The starting design is a nanobody directed at the heat shock protein HspQ from Kordiimonas. Residues are numbered sequentially along each chain, without an antibody numbering scheme.

Target: MAKIHIAQFAPGQIVKHTAFGYRALIFDVDATYSQSPEWYDIMAEGKPRKDRPWYHILVDGEDHTTYVAECNLEICHETDCFEHPMMDSLFDPAAHSVSDYAARFVVN

Starting nanobody: QVQLQESGGGLVQPGGSLRLSCAASGDIFIIDLVGWYRQSPGKQRELVATILGNGRAIHVYSVKGRFTISRENAKNAWYLQMNSLKPEDTGVYYCHANTPFVPISWGQGTQVTVSS

Predicted complex (target, then binder):
């Protein structure tokens, strides 16, 4: 019997990477791994399961984004002062917590 | 390293169209998204559209319905189709390739001028 795996986290939520400890701001969610096989082979540390949610994230204090399996994310209790160059384009700059972030873009 | 080259800018009348191209070379398999940014005179560079590694496109509200980002995998190329252009769309357009945990790659920019 197939089990439906509901995403634990949502766009606008700040989370923490379990292995590396950095904070991340989620801007999009895939129900399952949805990037290329080549990216998975090169970039997906620990080869996390593909049949679980994967998250497009902004990395706090950095310029880049990345793509992280749900098993590598956990709740982050420190949600203030998030910094990323894409944040103002993707989210309302007045947001101060996970519940206050609102998308400023249209997903096709 | 990823190297990017933009093309397709120019002078166009309001209501007109342009198609910008971004060609990538180098370590292209580590790119997880590509975006187009623009910089108007006296303003900061701002995101216009991005296409994720899963193929999903994101457009900022100000260009919704007028601009379309797309990808041609066979050529390692990305495009920004710009329709119904307005004077406020004038600026230098930059291609941006996100590569996690390595320096972000930018193109040199292509000028788009919309004037009557």
């Amino acid at each position: 019997m197939a089990k439906i795996h509901i995403a634990q986290f949502a766009p606008g939520q700040i989370v923490k990477h379990t292995a590396f400890g950095y904070r991340a701001l989620i801007f999009d969610v895939d129900a399952t791994y949805s990037q290329s096989p080549e990216w998975y082979d090169i970039m997906a540390e620990g080869k996390p399961r593909k049949d679980r949610p994967w998250y497009h994230i902004l990395v706090d204090g950095e310029d880049h984004t990345t793509y992280v399996a749900e098993c590598n994310l956990e709740i982050c209790h420190e949600t203030d002062c998030f910094e990323h160059p894409m944040m103002d384009s993707l989210f309302d700059p007045a947001a101060h917590s996970v519940s206050d972030y609102a998308a400023r873009f249209v997903v096709n | 390293q990823v190297q990017l080259q933009e093309s397709g800018g120019g002078l166009v009348q309001p209501g007109g169209s342009l198609r910008l191209s971004c060609a990538a070379s180098g370590d292209i398999f580590i790119i997880d998204l590509v975006g187009w940014y623009r910089q108007s005179p006296g303003k900061q560079r701002e995101l216009v559209a991005t296409i994720l590694g899963n193929g999903r496109a994101i457009h900022v509200y100000s260009v919704k319905g007028r601009f379309t980002i797309s990808r041609e995998n066979a050529k390692n190329a990305w495009y920004l189709q710009m329709n119904s252009l307005k004077p406020e769309d004038t600026g230098v357009y930059y291609c941006h390739a996100n590569t996690p945990f390595v320096p972000i790659s930018w193109g040199q920019g292509t000028q788009v001028t919309v004037s009557s």

The nanobody's CDR1 meets a target helix at E38, W39 and M43. CDR2 lies against a strand bearing target F27, D28 and D30, while CDR3 covers target D63 to T66. All structures and effects on binding described here are computed, not measured. Each trial mutates the template, the best nanobody so far, which is initially the starting design.

## Trial 1: F29->W

F29 in CDR1 rests against target E38. With tryptophan here, predicted binding is weaker. W29 still meets E38, so the larger ring seems to add bulk without finding a new partner.

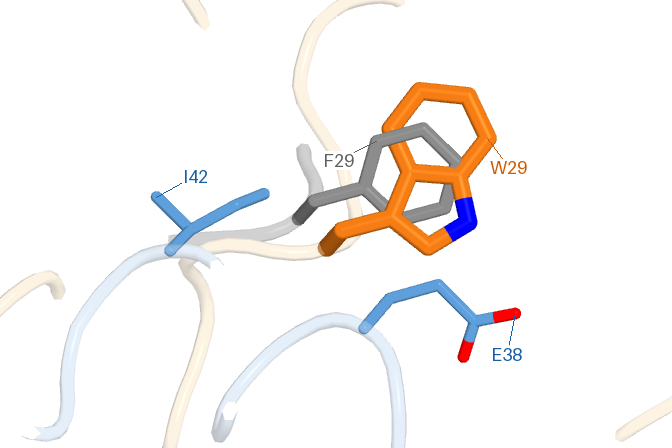
F29->W beside target E38 and I42, with the old side chain gray, the new one orange and target residues blue. Dashes in these pictures mark polar contacts in a single prediction; the text follows the consensus of the predictions, so the two can differ.

## Trial 2: F101->D

F101 in CDR3 packs against target Y22, H64 and T66. Aspartate brings a large predicted loss, and the nanobody can no longer be placed reliably. A small, charged group is probably a poor substitute for a ring among aromatic neighbors.

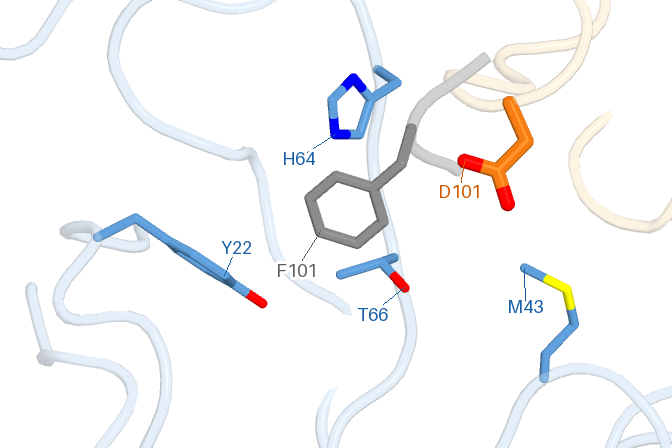
F101->D, overlaid on the template's pose, with target Y22, M43, H64 and T66.

## Trial 3: N54->K

N54 in CDR2 hydrogen-bonds to target D30 and H56 and touches S34. The lysine variant is a far poorer predicted binder, with no dependable binding mode. Although its charge complements D30, lysine probably cannot reproduce the short amide's hydrogen-bond geometry.

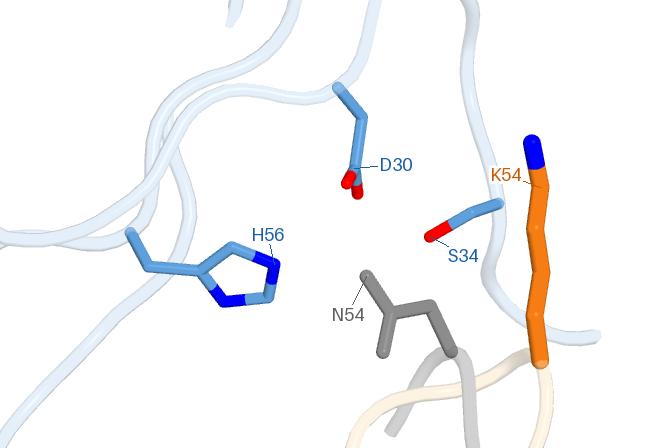
N54->K with target D30, S34 and H56.

## Trial 4: I31->T/R56->P/I58->L/I104->Y

Binder I31 grazes target W39, R56 forms salt bridges with D28 and D30, I58 contacts F27, and I104 contacts D63 and H64. Predicted affinity is much lower, and the binding mode becomes uncertain. Losing arginine's charge beside the aspartates is a plausible cause, but the mutations cannot be judged separately.

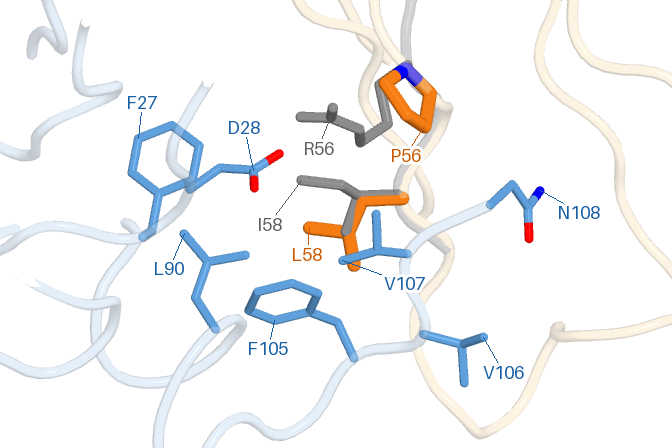
R56->P/I58->L, overlaid on the template's pose, near target F27, D28 and L90.

## Trial 5: N54->H

Histidine replaces the asparagine that bonds to target D30 and H56. The mutation is predicted to be damaging. H54 keeps touching target S34 and adds a backbone hydrogen bond to it, but the bonds to D30 and H56 disappear. New contacts elsewhere, including binder L33 with target F27, apparently do not compensate.

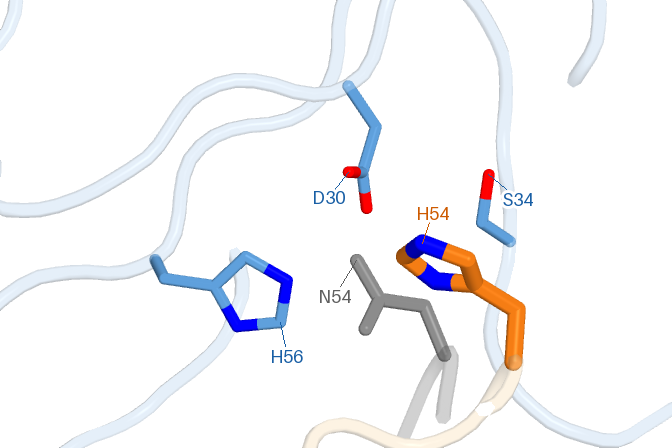
N54->H with target D30, S34 and H56.

## Trial 6: L33->F/I58->K/F101->Y/I104->M

Binder L33 lies against target T65, I58 against F27, F101 against Y22, H64 and T66, and I104 against D63 and H64. Predicted binding is far weaker, with no well-defined complex. Added bulk or a lysine beside F27 could disturb the packing, though no single cause is isolated.

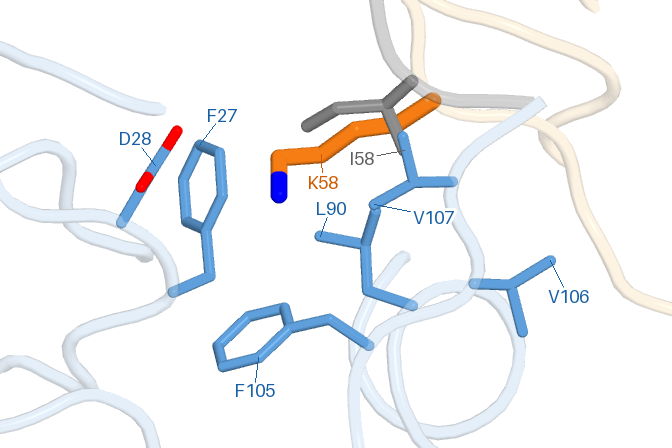
I58->K near target F27, D28 and L90.

## Trial 7: L52->I/G53->R/T99->N/P100->H

Binder L52 contacts target F27, D28 and H56, and the G53 backbone bonds to Q35. Binder T99 has no consistent partner, while P100 sits on target M43 and T66. The result is a large predicted loss, leaving the nanobody's placement unresolved. Replacing both a glycine and a proline may reshape the loops.

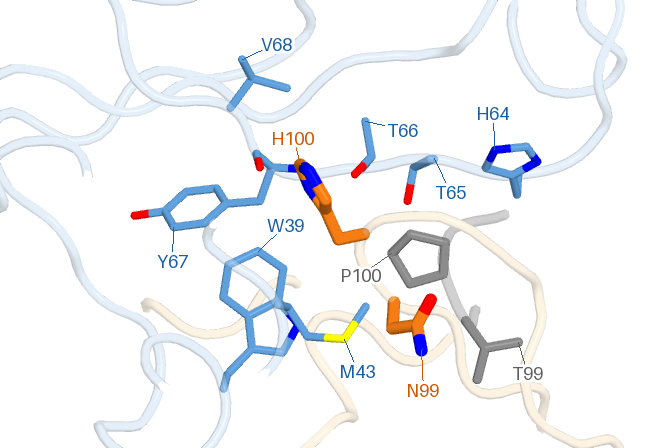
T99->N/P100->H near target M43, H64, T65 and T66.

## Trial 8: A57->E

A57 in CDR2 makes a backbone-to-backbone hydrogen bond with the target's terminal N108. Glutamate gives much lower predicted affinity and no trustworthy placement. The contacts do not explain this, since glutamate could in principle make the same bond.

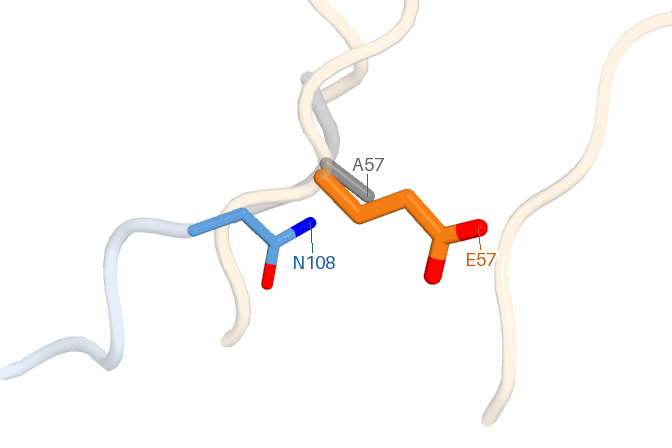
A57->E beside target N108.

## Trial 9: I30->S

I30 in CDR1 leans on target M43. Serine is predicted to be advantageous, and this variant becomes the template. S30 retains the M43 contact, and its backbone now hydrogen-bonds to target W39, perhaps because removing the branched side chain lets the loop settle closer. Elsewhere, binder L47 and V60 reach target M86 and S89, while binder G53 loses its bond to Q35.

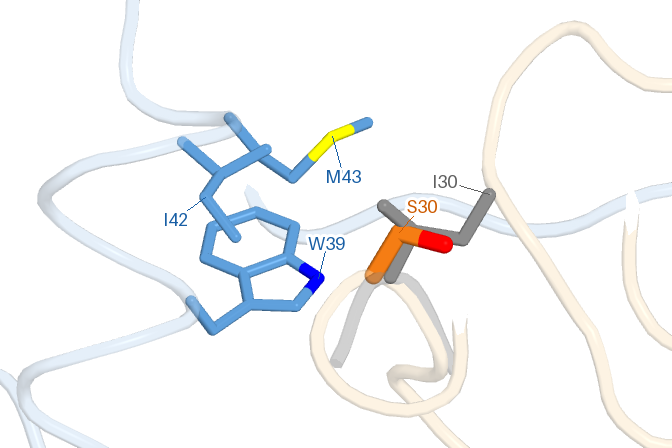
I30->S with target W39, I42 and M43.

## Trial 10: I31->G/A57->E/N98->Q/P100->N

Binder I31 and A57 only brush target W39 and the C-terminal tail, respectively. Binder N98 contacts target H64 and hydrogen-bonds to T65, while P100 meets M43 and T66. This is a much poorer predicted binder, without a reliable orientation. A57->E was severely damaging alone in the earlier prediction and may suffice to explain it.

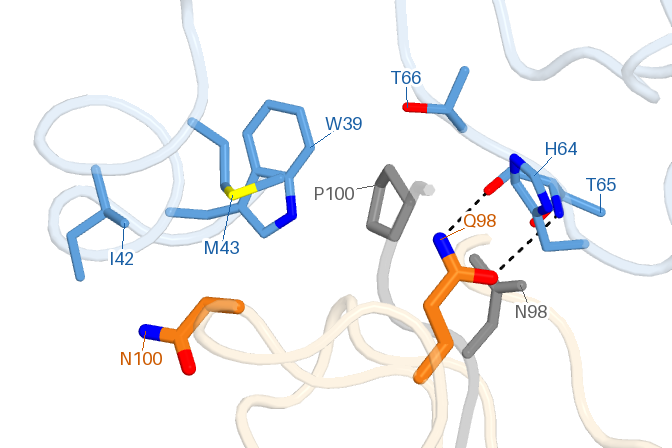
N98->Q/P100->N near target M43, H64, T65 and T66.

## Trial 11: D32->N

D32 in CDR1 touches target W39, but in this template lacks the hydrogen bond to T65 that it had at the start. Asparagine yields a predicted gain and is carried forward. N32 keeps the W39 contact and restores the T65 bond. A neutral amide, able to donate as well as accept hydrogen bonds, may suit this site better than a carboxylate.

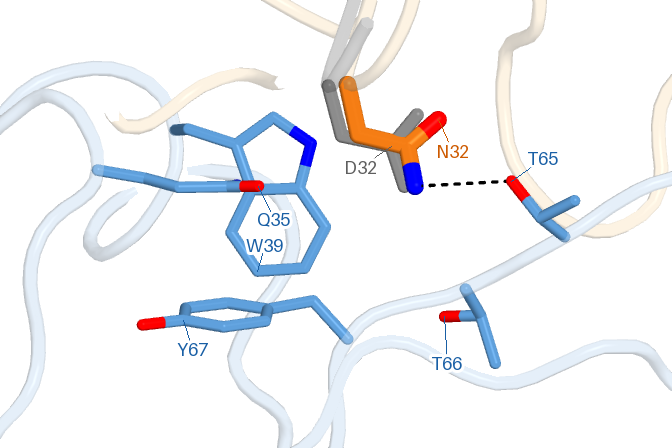
D32->N with target Q35, W39, T65 and T66.

## Trial 12: N32->E/N54->F/H59->R/F101->S

Binder N32 bonds to target T65, N54 bonds to D30 and H56, H59 skims F105, and F101 engages Y22 and H64. Predicted affinity falls steeply, and no convincing complex emerges. Losing the amide at 54 and the ring at 101 echoes earlier predicted losses, although individual contributions are unknown.

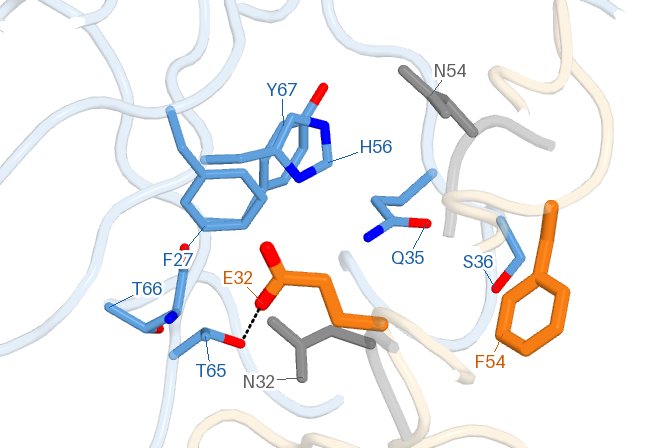
N32->E/N54->F near target Q35, H56 and T65.

## Trial 13: N98->F

N98 in CDR3 packs against target H64 and T65 and hydrogen-bonds to both the backbone and side chain of T65. Phenylalanine is predicted to be severely damaging, leaving the binding mode in doubt. Its ring cannot supply those bonds and may crowd the site.

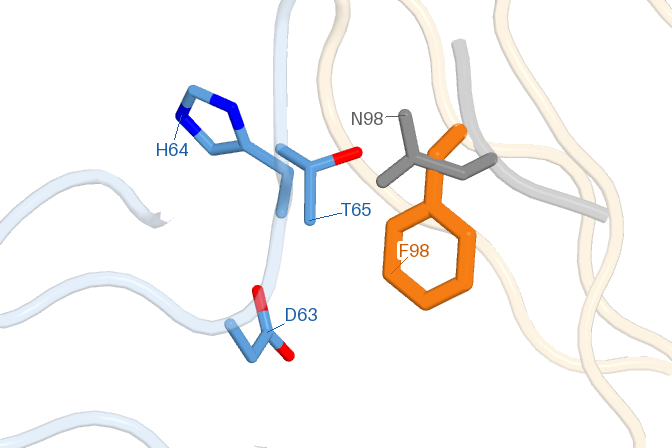
N98->F with target D63, H64 and T65.

## Trial 14: N98->S

Serine replaces the same asparagine beside target H64 and T65. The mutation is predicted to be tolerated, with essentially no change, so the template stays. S98 loses the packing but preserves the bonds to T65, suggesting that hydrogen bonding matters more here than filling space.

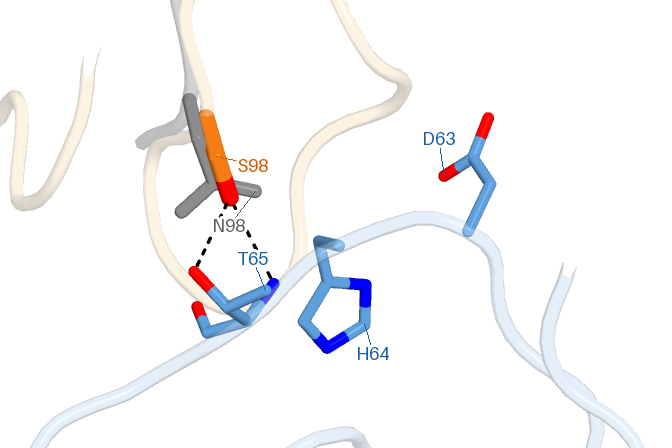
N98->S with target D63, H64 and T65.

## Trial 15: F29->E/S30->Q/N98->D/V102->E

Binder F29 touches target E38, S30 engages W39 and M43, N98 bonds to T65, and V102 lightly contacts H64. Predicted binding is stronger, and the whole set enters the template.

Q30 keeps the backbone bond to W39 and the M43 contact while reaching target I42. E29 and D98 preserve their predecessors' contacts, and E102 remains peripheral. Binder N32 exchanges W39 for packing on T66 and a hydrogen bond to Q35. Broader contact by CDR1 may help, but no mutation can be credited alone.

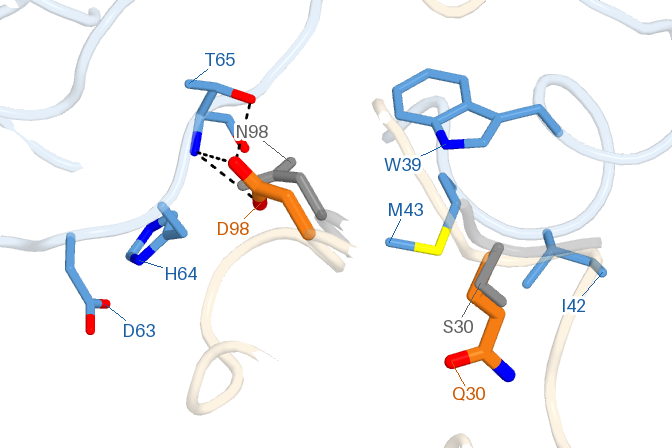
S30->Q/N98->D near target W39, I42, M43, H64 and T65.

## Trial 16: Q30->Y

Binder Q30 lies across target I42 and M43, its backbone bonded to W39. With tyrosine, predicted affinity is lower. Y30 retains the packing but loses the bond, and binder F101 leaves target Y22 and H64 for M43. The rigid ring may shift how both loops sit.

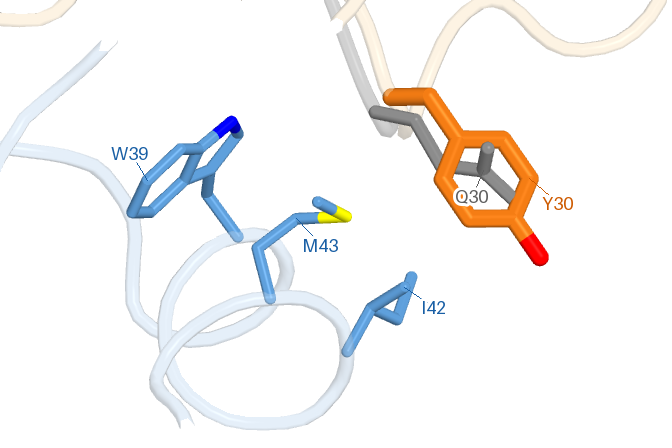
Q30->Y with target W39, I42 and M43.

## The resulting design

The best design comes from trial 15 and carries F29->E/I30->Q/D32->N/N98->D/V102->E relative to the start. It is a far better predicted binder, with a confidently modelled interface.

Final nanobody: QVQLQESGGGLVQPGGSLRLSCAASGDIEQINLVGWYRQSPGKQRELVATILGNGRAIHVYSVKGRFTISRENAKNAWYLQMNSLKPEDTGVYYCHADTPFEPISWGQGTQVTVSS

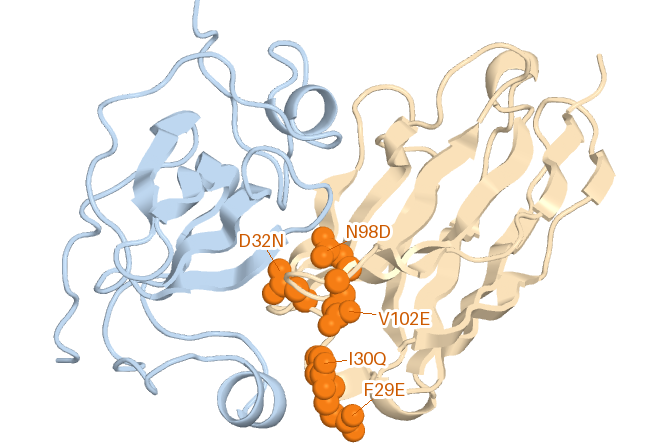
The final complex, with the target pale blue, the nanobody pale orange and side chains that differ from the start as orange spheres.

In CDR1, the predictions favor serine or glutamine at 30, where the backbone can bond to target W39, and asparagine at 32 to engage T65. In CDR2, they favor keeping N54 for target D30 and H56. The untouched neighbors also complement the target, with R56 paired to D28 and D30, and hydrophobic L52 and I58 against F27, although none was tested alone. In CDR3, they favor a compact hydrogen-bonding residue at 98 (asparagine, serine or aspartate) facing target T65, and the F101 ring against Y22 and H64.

The predictions argue against large rings at binder positions 30 and 98, tryptophan at 29, lysine or histidine at 54, glutamate at 57 and aspartate at 101.